The starting design was a 66-residue minibinder that laid two helices and an N-terminal loop against a DUF6036 domain-containing protein from Aquificaceae.

Target sequence: MRHIYEELAKSLAERNLRARIIAVGRSALELYGIEAQYTQDIDFELIADEEVWNEIGRLIEGLGVRADYGEDFDRWSVVPMPKGYRERVECVIKFGDVEICVLDPVDYVIAKLRRGTAEDEMDAQAVMRKFNLSREDIEERLKLVKPVKDVEFFLFKKRMESFLSGAS

Starting design: SKYKPSQLSDAQWEKLMAILEPRLDEFNEMAAAGELPGYEAGNLDDFGDWVKDFVPDDVKELLENN

Structure prediction before any mutation:
């Protein structure tokens, strides 16, 4: 999937467009240097002007992949991302004014547990192992997740507790 | 489209948490034992549907309007 992100960034840069793509989901695992199961999907947050928004769908279609993207993480869950996550991203691919970035590994783990399927937990565990993350690393970052008065936040807390008990 | 949080007051939220905390384990145990026909243990949507019957009506309306 790294190749797909590179081609997308090249295509946008060739058009003199400016964008930041924060890659998430399983397709981002290769960008962390983690060998991942095959996927045909890319998922990302797009930070760009409207011209990019008007063009990017066609470019993705030309790459032969499915994509799910939006302007922030509210697209995928009511559970907020940890405050400041955009400032902690690492940009790993750049062509001109186009950057492909990944979440800080701790933020990635939290993002996966917002949905928390079995596959999401496997991906989160792979990141925890790769970066030698501890339960305490996750618990400290969880302080930056603003509580919301919603059943999904309650369930998120329960999933996270279970995950951290099994991951240690 | 974007997900939006429920518009619960602090008092409504406290009442909801007092219901949800004890009910989740109960739901999973009962569903696994076959005591909740049509509900699957570990299924969060099923839990949400099942637990609504225990939620005060004013809170239930706000959850359904999300």
């Amino acid at each position: 999937m790294r190749h797909i992100y590179e081609e997308l960034a090249k295509s946008l840069a060739e058009r003199n467009l400016r964008a930041r793509i924060i890659a998430v989901g399983r397709s981002a695992l290769e960008l962390y240097g983690i060998e991942a199961q095959y996927t045909q999907d890319i998922d990302f947050e797009l930070i760009a002007d409207e011209e990019v928004w008007n063009e990017i769908g066609r470019l993705i279609e030309g790459l032969g992949v499915r994509a799910d993207y939006g302007e922030d993480f509210d697209r995928w869950s009511v559970v907020p991302m940890p405050k400041g996550y955009r400032e902690r991203v690492e940009c790993v691919i750049k062509f001109g004014d186009v950057e492909i970035c990944v979440l800080d590994p701790v933020d990635y783990v939290i993002a996966k547990l917002r949905r928390g399927t079995a596959e999401d937990e496997m991906d989160a565990q792979a990141v925890m192992r790769k970066f030698n993350l501890s339960r305490e690393d996750i618990e400290e970052r969880l302080k930056l997740v603003k509580p919301v008065k919603d059943v999904e936040f309650f369930l998120f807390k329960k999933r996270m507790e279970s995950f951290l008990s099994g991951a240690s | 489209s974007k997900y939006k949080p429920s518009q619960l007051s602090d008092a409504q939220w406290e009442k909801l948490m007092a219901i949800l905390e004890p009910r989740l384990d109960e739901f999973n145990e009962m569903a696994a034992a076959g005591e909740l026909p049509g509900y699957e243990a570990g299924n969060l949507d099923d839990f949400g549907d099942w637990v609504k019957d225990f939620v005060p009506d004013d809170v239930k309306e706000l959850l359904e309007n999300n």

The binder's L20, L24, L44, F47 and L63 covered a hydrophobic patch formed by the target's V151, F154 and L155. Around it, binder D10 and E21 made salt bridges with target K149 and K158, while the binder's loop reached the target's residues 71 to 78. All structures and binding changes here were computed, not measured. Each round mutated the best design so far, the parent.

Round 1 tried W13F and E21D, and computed binding fell sharply. In the first helix, W13 had rested on the target's K149 and D150, and E21 had touched F154 and paired with K158. Both side chains became smaller, but no reliable pose emerged to show which mattered.

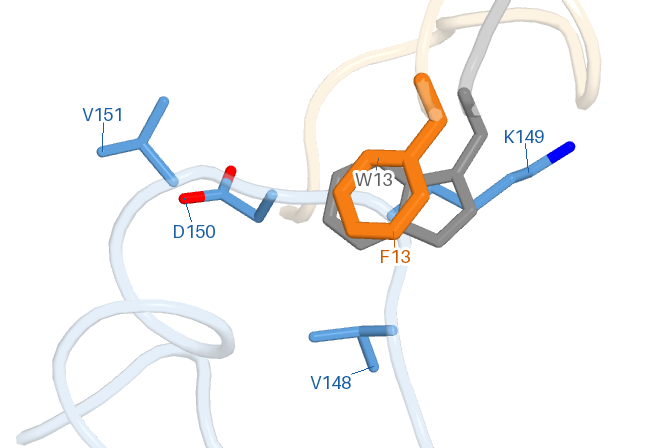
W13F beside target K149 and D150, with the old side chain gray, the new one orange and target residues blue. The close-ups each come from a single predicted structure, whose polar contacts are dashed; the text goes by what most predictions agree on, which may be fewer bonds.

With Y3W and L8G, round 2 was predicted to bind far more weakly. In the loop, Y3 had lain along the target's R75 to V78, and L8 against K149. The variant's placement was uncertain, though glycine may have loosened the loop by removing a side chain and adding flexibility.

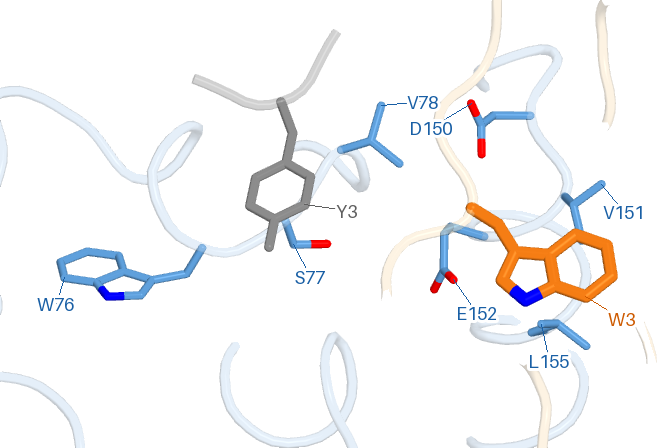
Y3W, overlaid on the parent's pose, near target W76, S77 and V78.

Round 3 combined Y3H with D10K, and computed binding went down. Histidine offered a smaller ring to the target stretch around W76, and lysine put a positive charge where D10 had paired with target K149. Repulsion was plausible, but without a dependable pose it remained an inference.

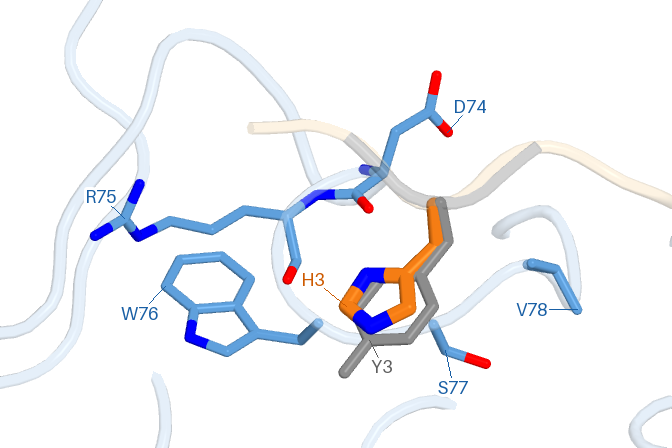
Y3H with target residues D74 to V78.

Round 4 brought L16F and E21D, and the design was predicted to bind far more tightly. In the first helix, L16 had only grazed the target's V151, whereas the larger F16 packed against K149 and D150. D21 kept both the contact with target F154 and the salt bridge to K158. The binder shifted, with Y3 leaving the target's D74 to W76 and S6 gaining a backbone hydrogen bond to K149. The ring's added packing was a likely contributor, although neither mutation was tested alone. This design became the parent.

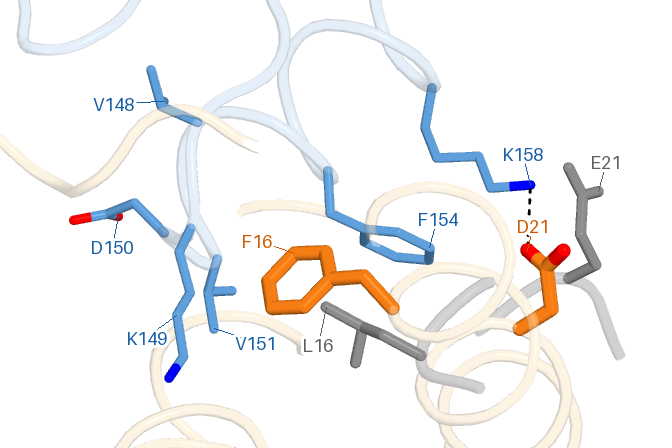
L16F and E21D near target K149, D150, F154 and K158, with the old binder overlaid on the new pose.

In round 5, G48K and F54K sent computed binding steeply down. Both sat in the second helix, where G48 had just brushed the target's L155 and F54 had no lasting target contact. Neither lysine engaged the target, and the binder shifted, pulling P5 off target V78 and D150. The charges may have disturbed the binder's own packing.

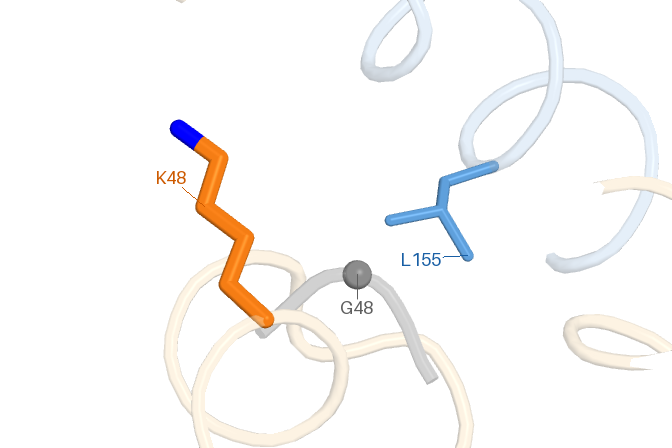
G48K beside target L155.

K4L with G48K, in round 6, also gave much weaker predicted binding. Leucine gave up the salt bridge between the loop's K4 and the target's D74, and K48 again found no stable partner. The binder settled into a different pose.

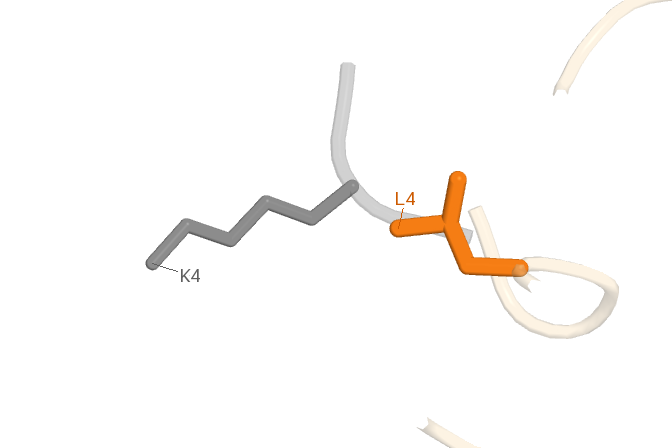
K4L, with the old binder overlaid on the new pose and no target residue near enough to draw.

Round 7 paired P5V with E26R, and computed binding dropped a long way. P5 had nestled against the target's V78, V148 and D150, while E26, in the first helix, had no regular target contact. One mutation freed the loop's backbone and the other reversed a charge, but no trustworthy pose distinguished their effects.

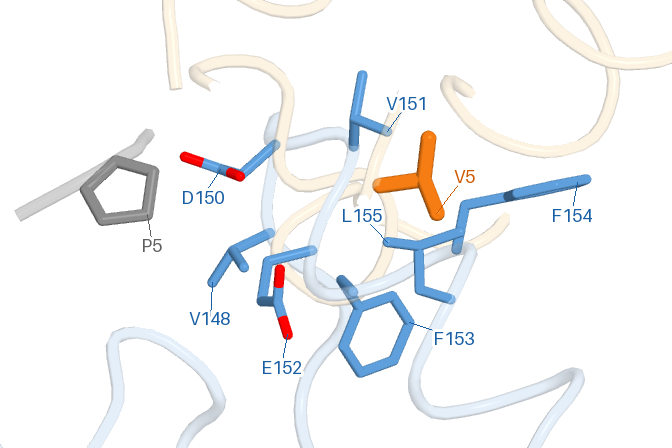
P5V, overlaid on the parent's pose, near target V148 and D150.

The round 8 variant, L24H and F47Y, was predicted to bind much more weakly. L24 had packed on the target's F154 and K158, and F47 on F154 and L155. The new pose was unclear, but both mutations brought polar groups to a hydrophobic patch, where burying them was probably costly.

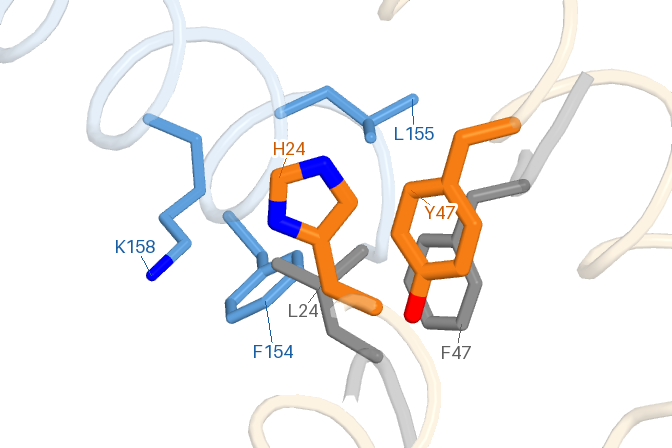
F47Y and L24H with target F154, L155 and K158.

After W13I and M17L in round 9, computed binding was far lower. In this parent, W13 spread across the target's P147, F153, F154 and K157, while M17 only skimmed F154. The variant could not be placed with confidence, but isoleucine may have been a poor substitute for a broad, flat ring.

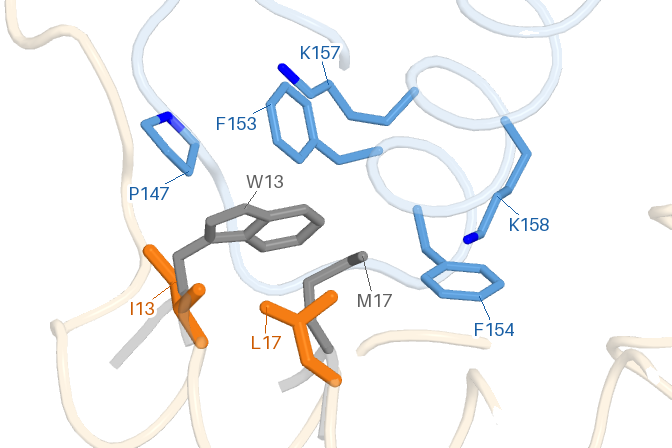
W13I and M17L, overlaid on the parent's pose, near target P147, F153, F154 and K157.

Round 10 made D45E and L63Y, with a large fall in computed binding. In the second helix, D45 had formed a salt bridge with the target's R159, and L63 had touched V151 and hydrogen-bonded to K149 through its backbone. The charge was preserved, so added length or bulk may have been the trouble, though no firm pose confirmed it.

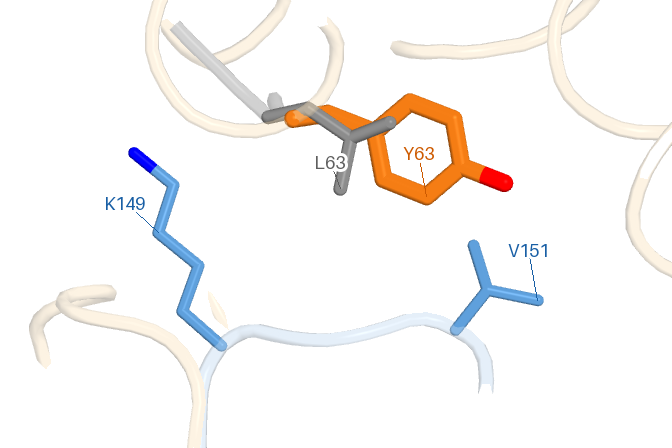
L63Y, overlaid on the parent's pose, beside target K149 and V151.

Y3L and M17N, in round 11, left computed binding about level, and the parent was kept. Y3 by now only grazed the target, and L3 made no lasting contact. N17 packed on target F154, which methionine had scarcely reached. This parent apparently had little need of the tyrosine.

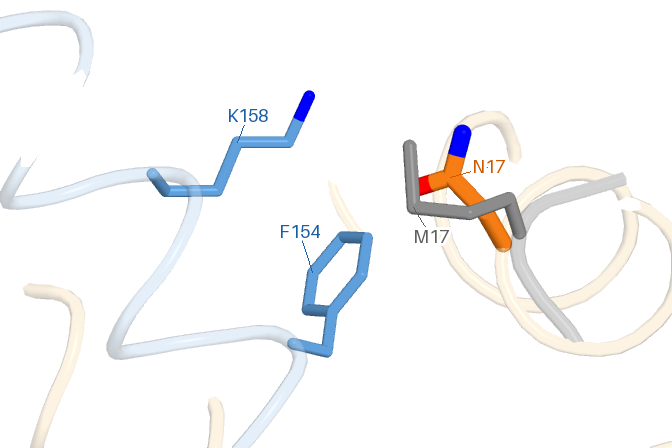
M17N with target F154 and K158.

Round 12 introduced S1N and D21Y, and computed binding went down heavily. S1 had made only glancing contact with the target's D74, but D21 had paired with K158 and touched F154. Losing that charge for a bulky ring seemed the likelier cause, although the variant's pose was unresolved.

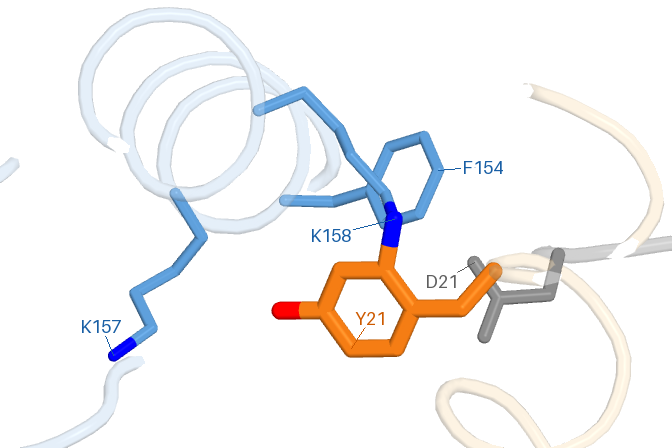
D21Y with target F154, K157 and K158.

For W13F and G48K in round 13, the prediction was much weaker binding. Phenylalanine shrank the ring that had spanned the target's P147, F153, F154 and K157, and lysine added a long, charged chain near L155. With no convincing pose, the two could not be separated.

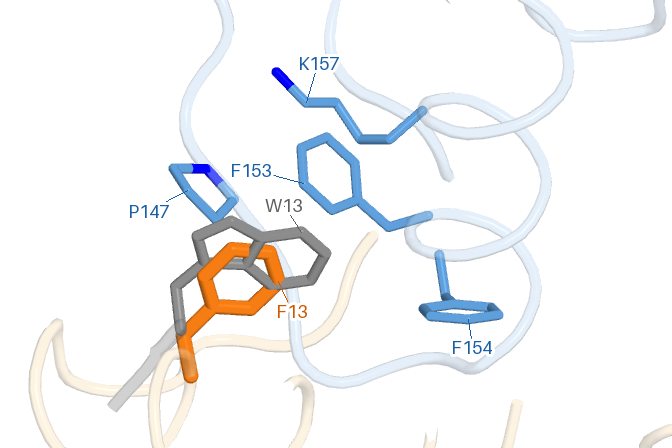
W13F, overlaid on the parent's pose, near target P147, F153, F154 and K157.

Round 14 tested F16M and M17R, and computed binding declined steeply. Methionine replaced the ring lying on the target's K149 and D150, and arginine brought positive charge near K157 and K158. Either could have hurt, and the variant had no well-defined pose.

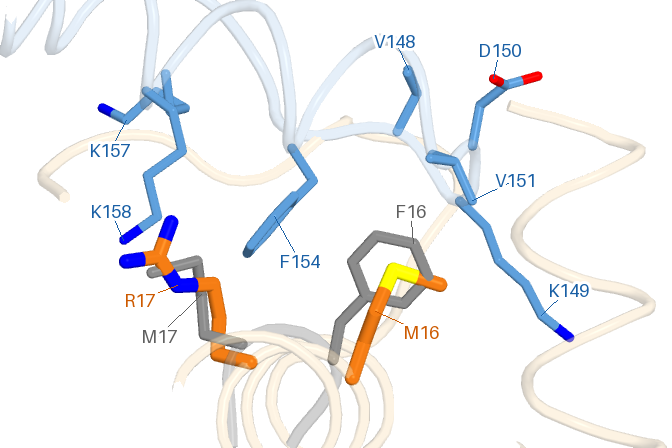
F16M and M17R, overlaid on the parent's pose, near target K149, D150, F154, K157 and K158.

M17L and N65F made the round 15 design bind far more weakly in the prediction. M17 had lightly touched the target's F154, and N65, near the binder's C-terminus, had hydrogen-bonded to K149 through its backbone. Such a bond need not depend on the side chain, and with the pose in doubt, the contacts left the loss unexplained.

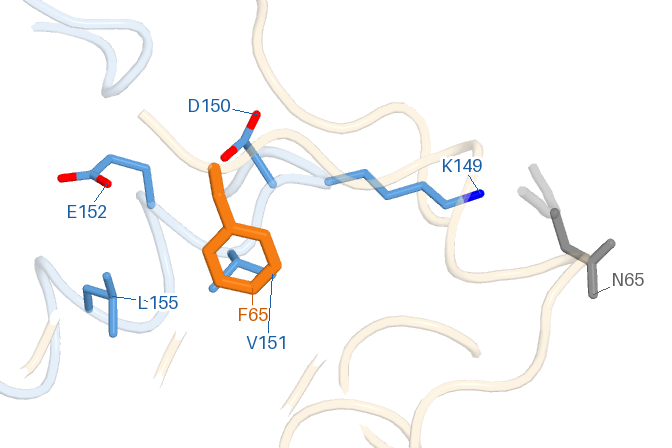
N65F, overlaid on the parent's pose, near target K149, D150 and V151.

Round 16 joined P5V with W13F, and computed binding went up. Where P5 had touched the target's V78, V148 and D150, V5 packed on K149 and D150. F13 kept W13's contact with target F153 but traded P147, F154 and K157 for V148 and K149. As the binder shifted, S6 lost its backbone hydrogen bond to target K149, L8 gained one, and D10 recovered its salt bridge there. M17 also reached target F153. Both mutations had appeared in losing pairs, so they may have suited each other, or their earlier partners may have caused those losses. This design became the parent.

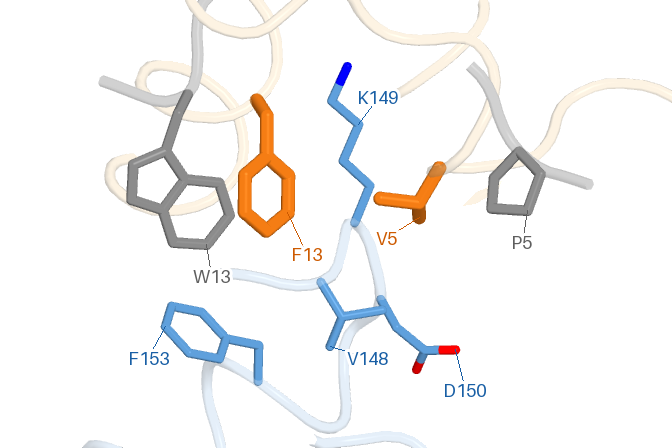
W13F and P5V with target V148, K149, D150 and F153, the old binder overlaid on the new pose.

Round 17 applied K4L and G48K to this parent, and computed binding fell a long way. K4 no longer had a steady target contact, so a lost salt bridge could hardly explain it, and G48 still just brushed the target's L155. No reliable pose emerged. G48K had accompanied a large loss every time, suggesting that lysine fitted badly there, though it was never tried alone.

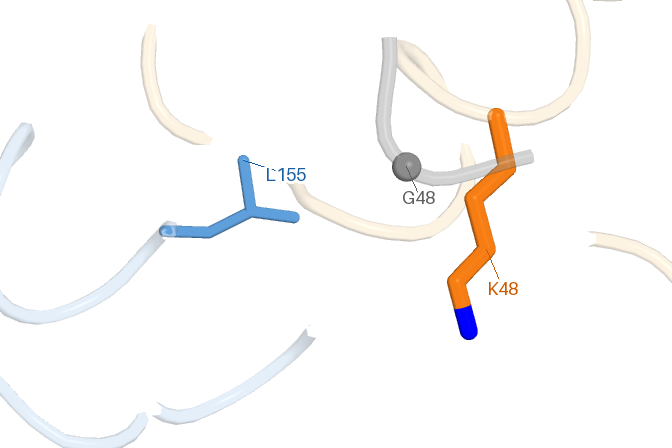
G48K next to target L155.

The best design overall came from round 16. It carried P5V, W13F, L16F and E21D, had a confidently modelled interface, and was predicted to bind far more tightly than the start.

Final design: SKYKVSQLSDAQFEKFMAILDPRLDEFNEMAAAGELPGYEAGNLDDFGDWVKDFVPDDVKELLENN

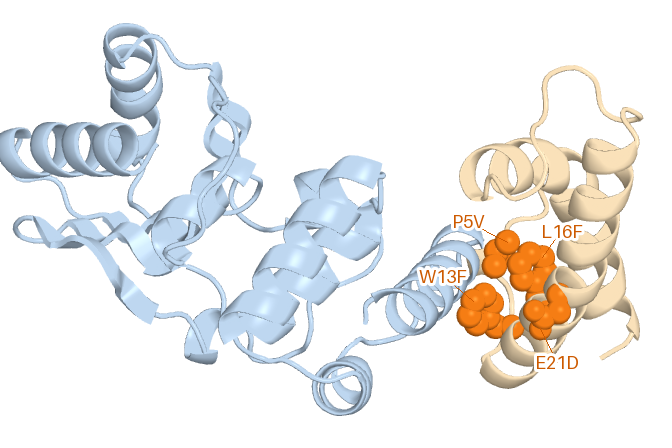
The whole final complex, with the target pale blue, the binder pale orange and the side chains changed from the start as orange spheres.

Taken together, the predictions favored a binder focused on the target's V148 to R159. At the center, target F153, F154 and L155 were covered by nonpolar side chains from binder positions 13, 17, 20, 24, 44 and 47, although 17 tolerated asparagine in one pairing. Aromatic rings suited 13 and 16, with F13 on target V148, K149 and F153, and F16 ending up on V151. The small, nonpolar V5 lay against target K149 and D150. At the rim, the predictions favored acidic residues at 10, 21 and 45, facing target K149, K158 and R159, along with a backbone hydrogen bond from L8 to K149. The loop's early hold on target residues 71 to 78 appeared dispensable.

Because mutations always came in pairs, the cautions were tentative. The predictions argued against polar groups at 24 and 47, giving up the rings at 13 or 16, removing the negative charge at 10 or 21, and putting lysine in place of the glycine at 48.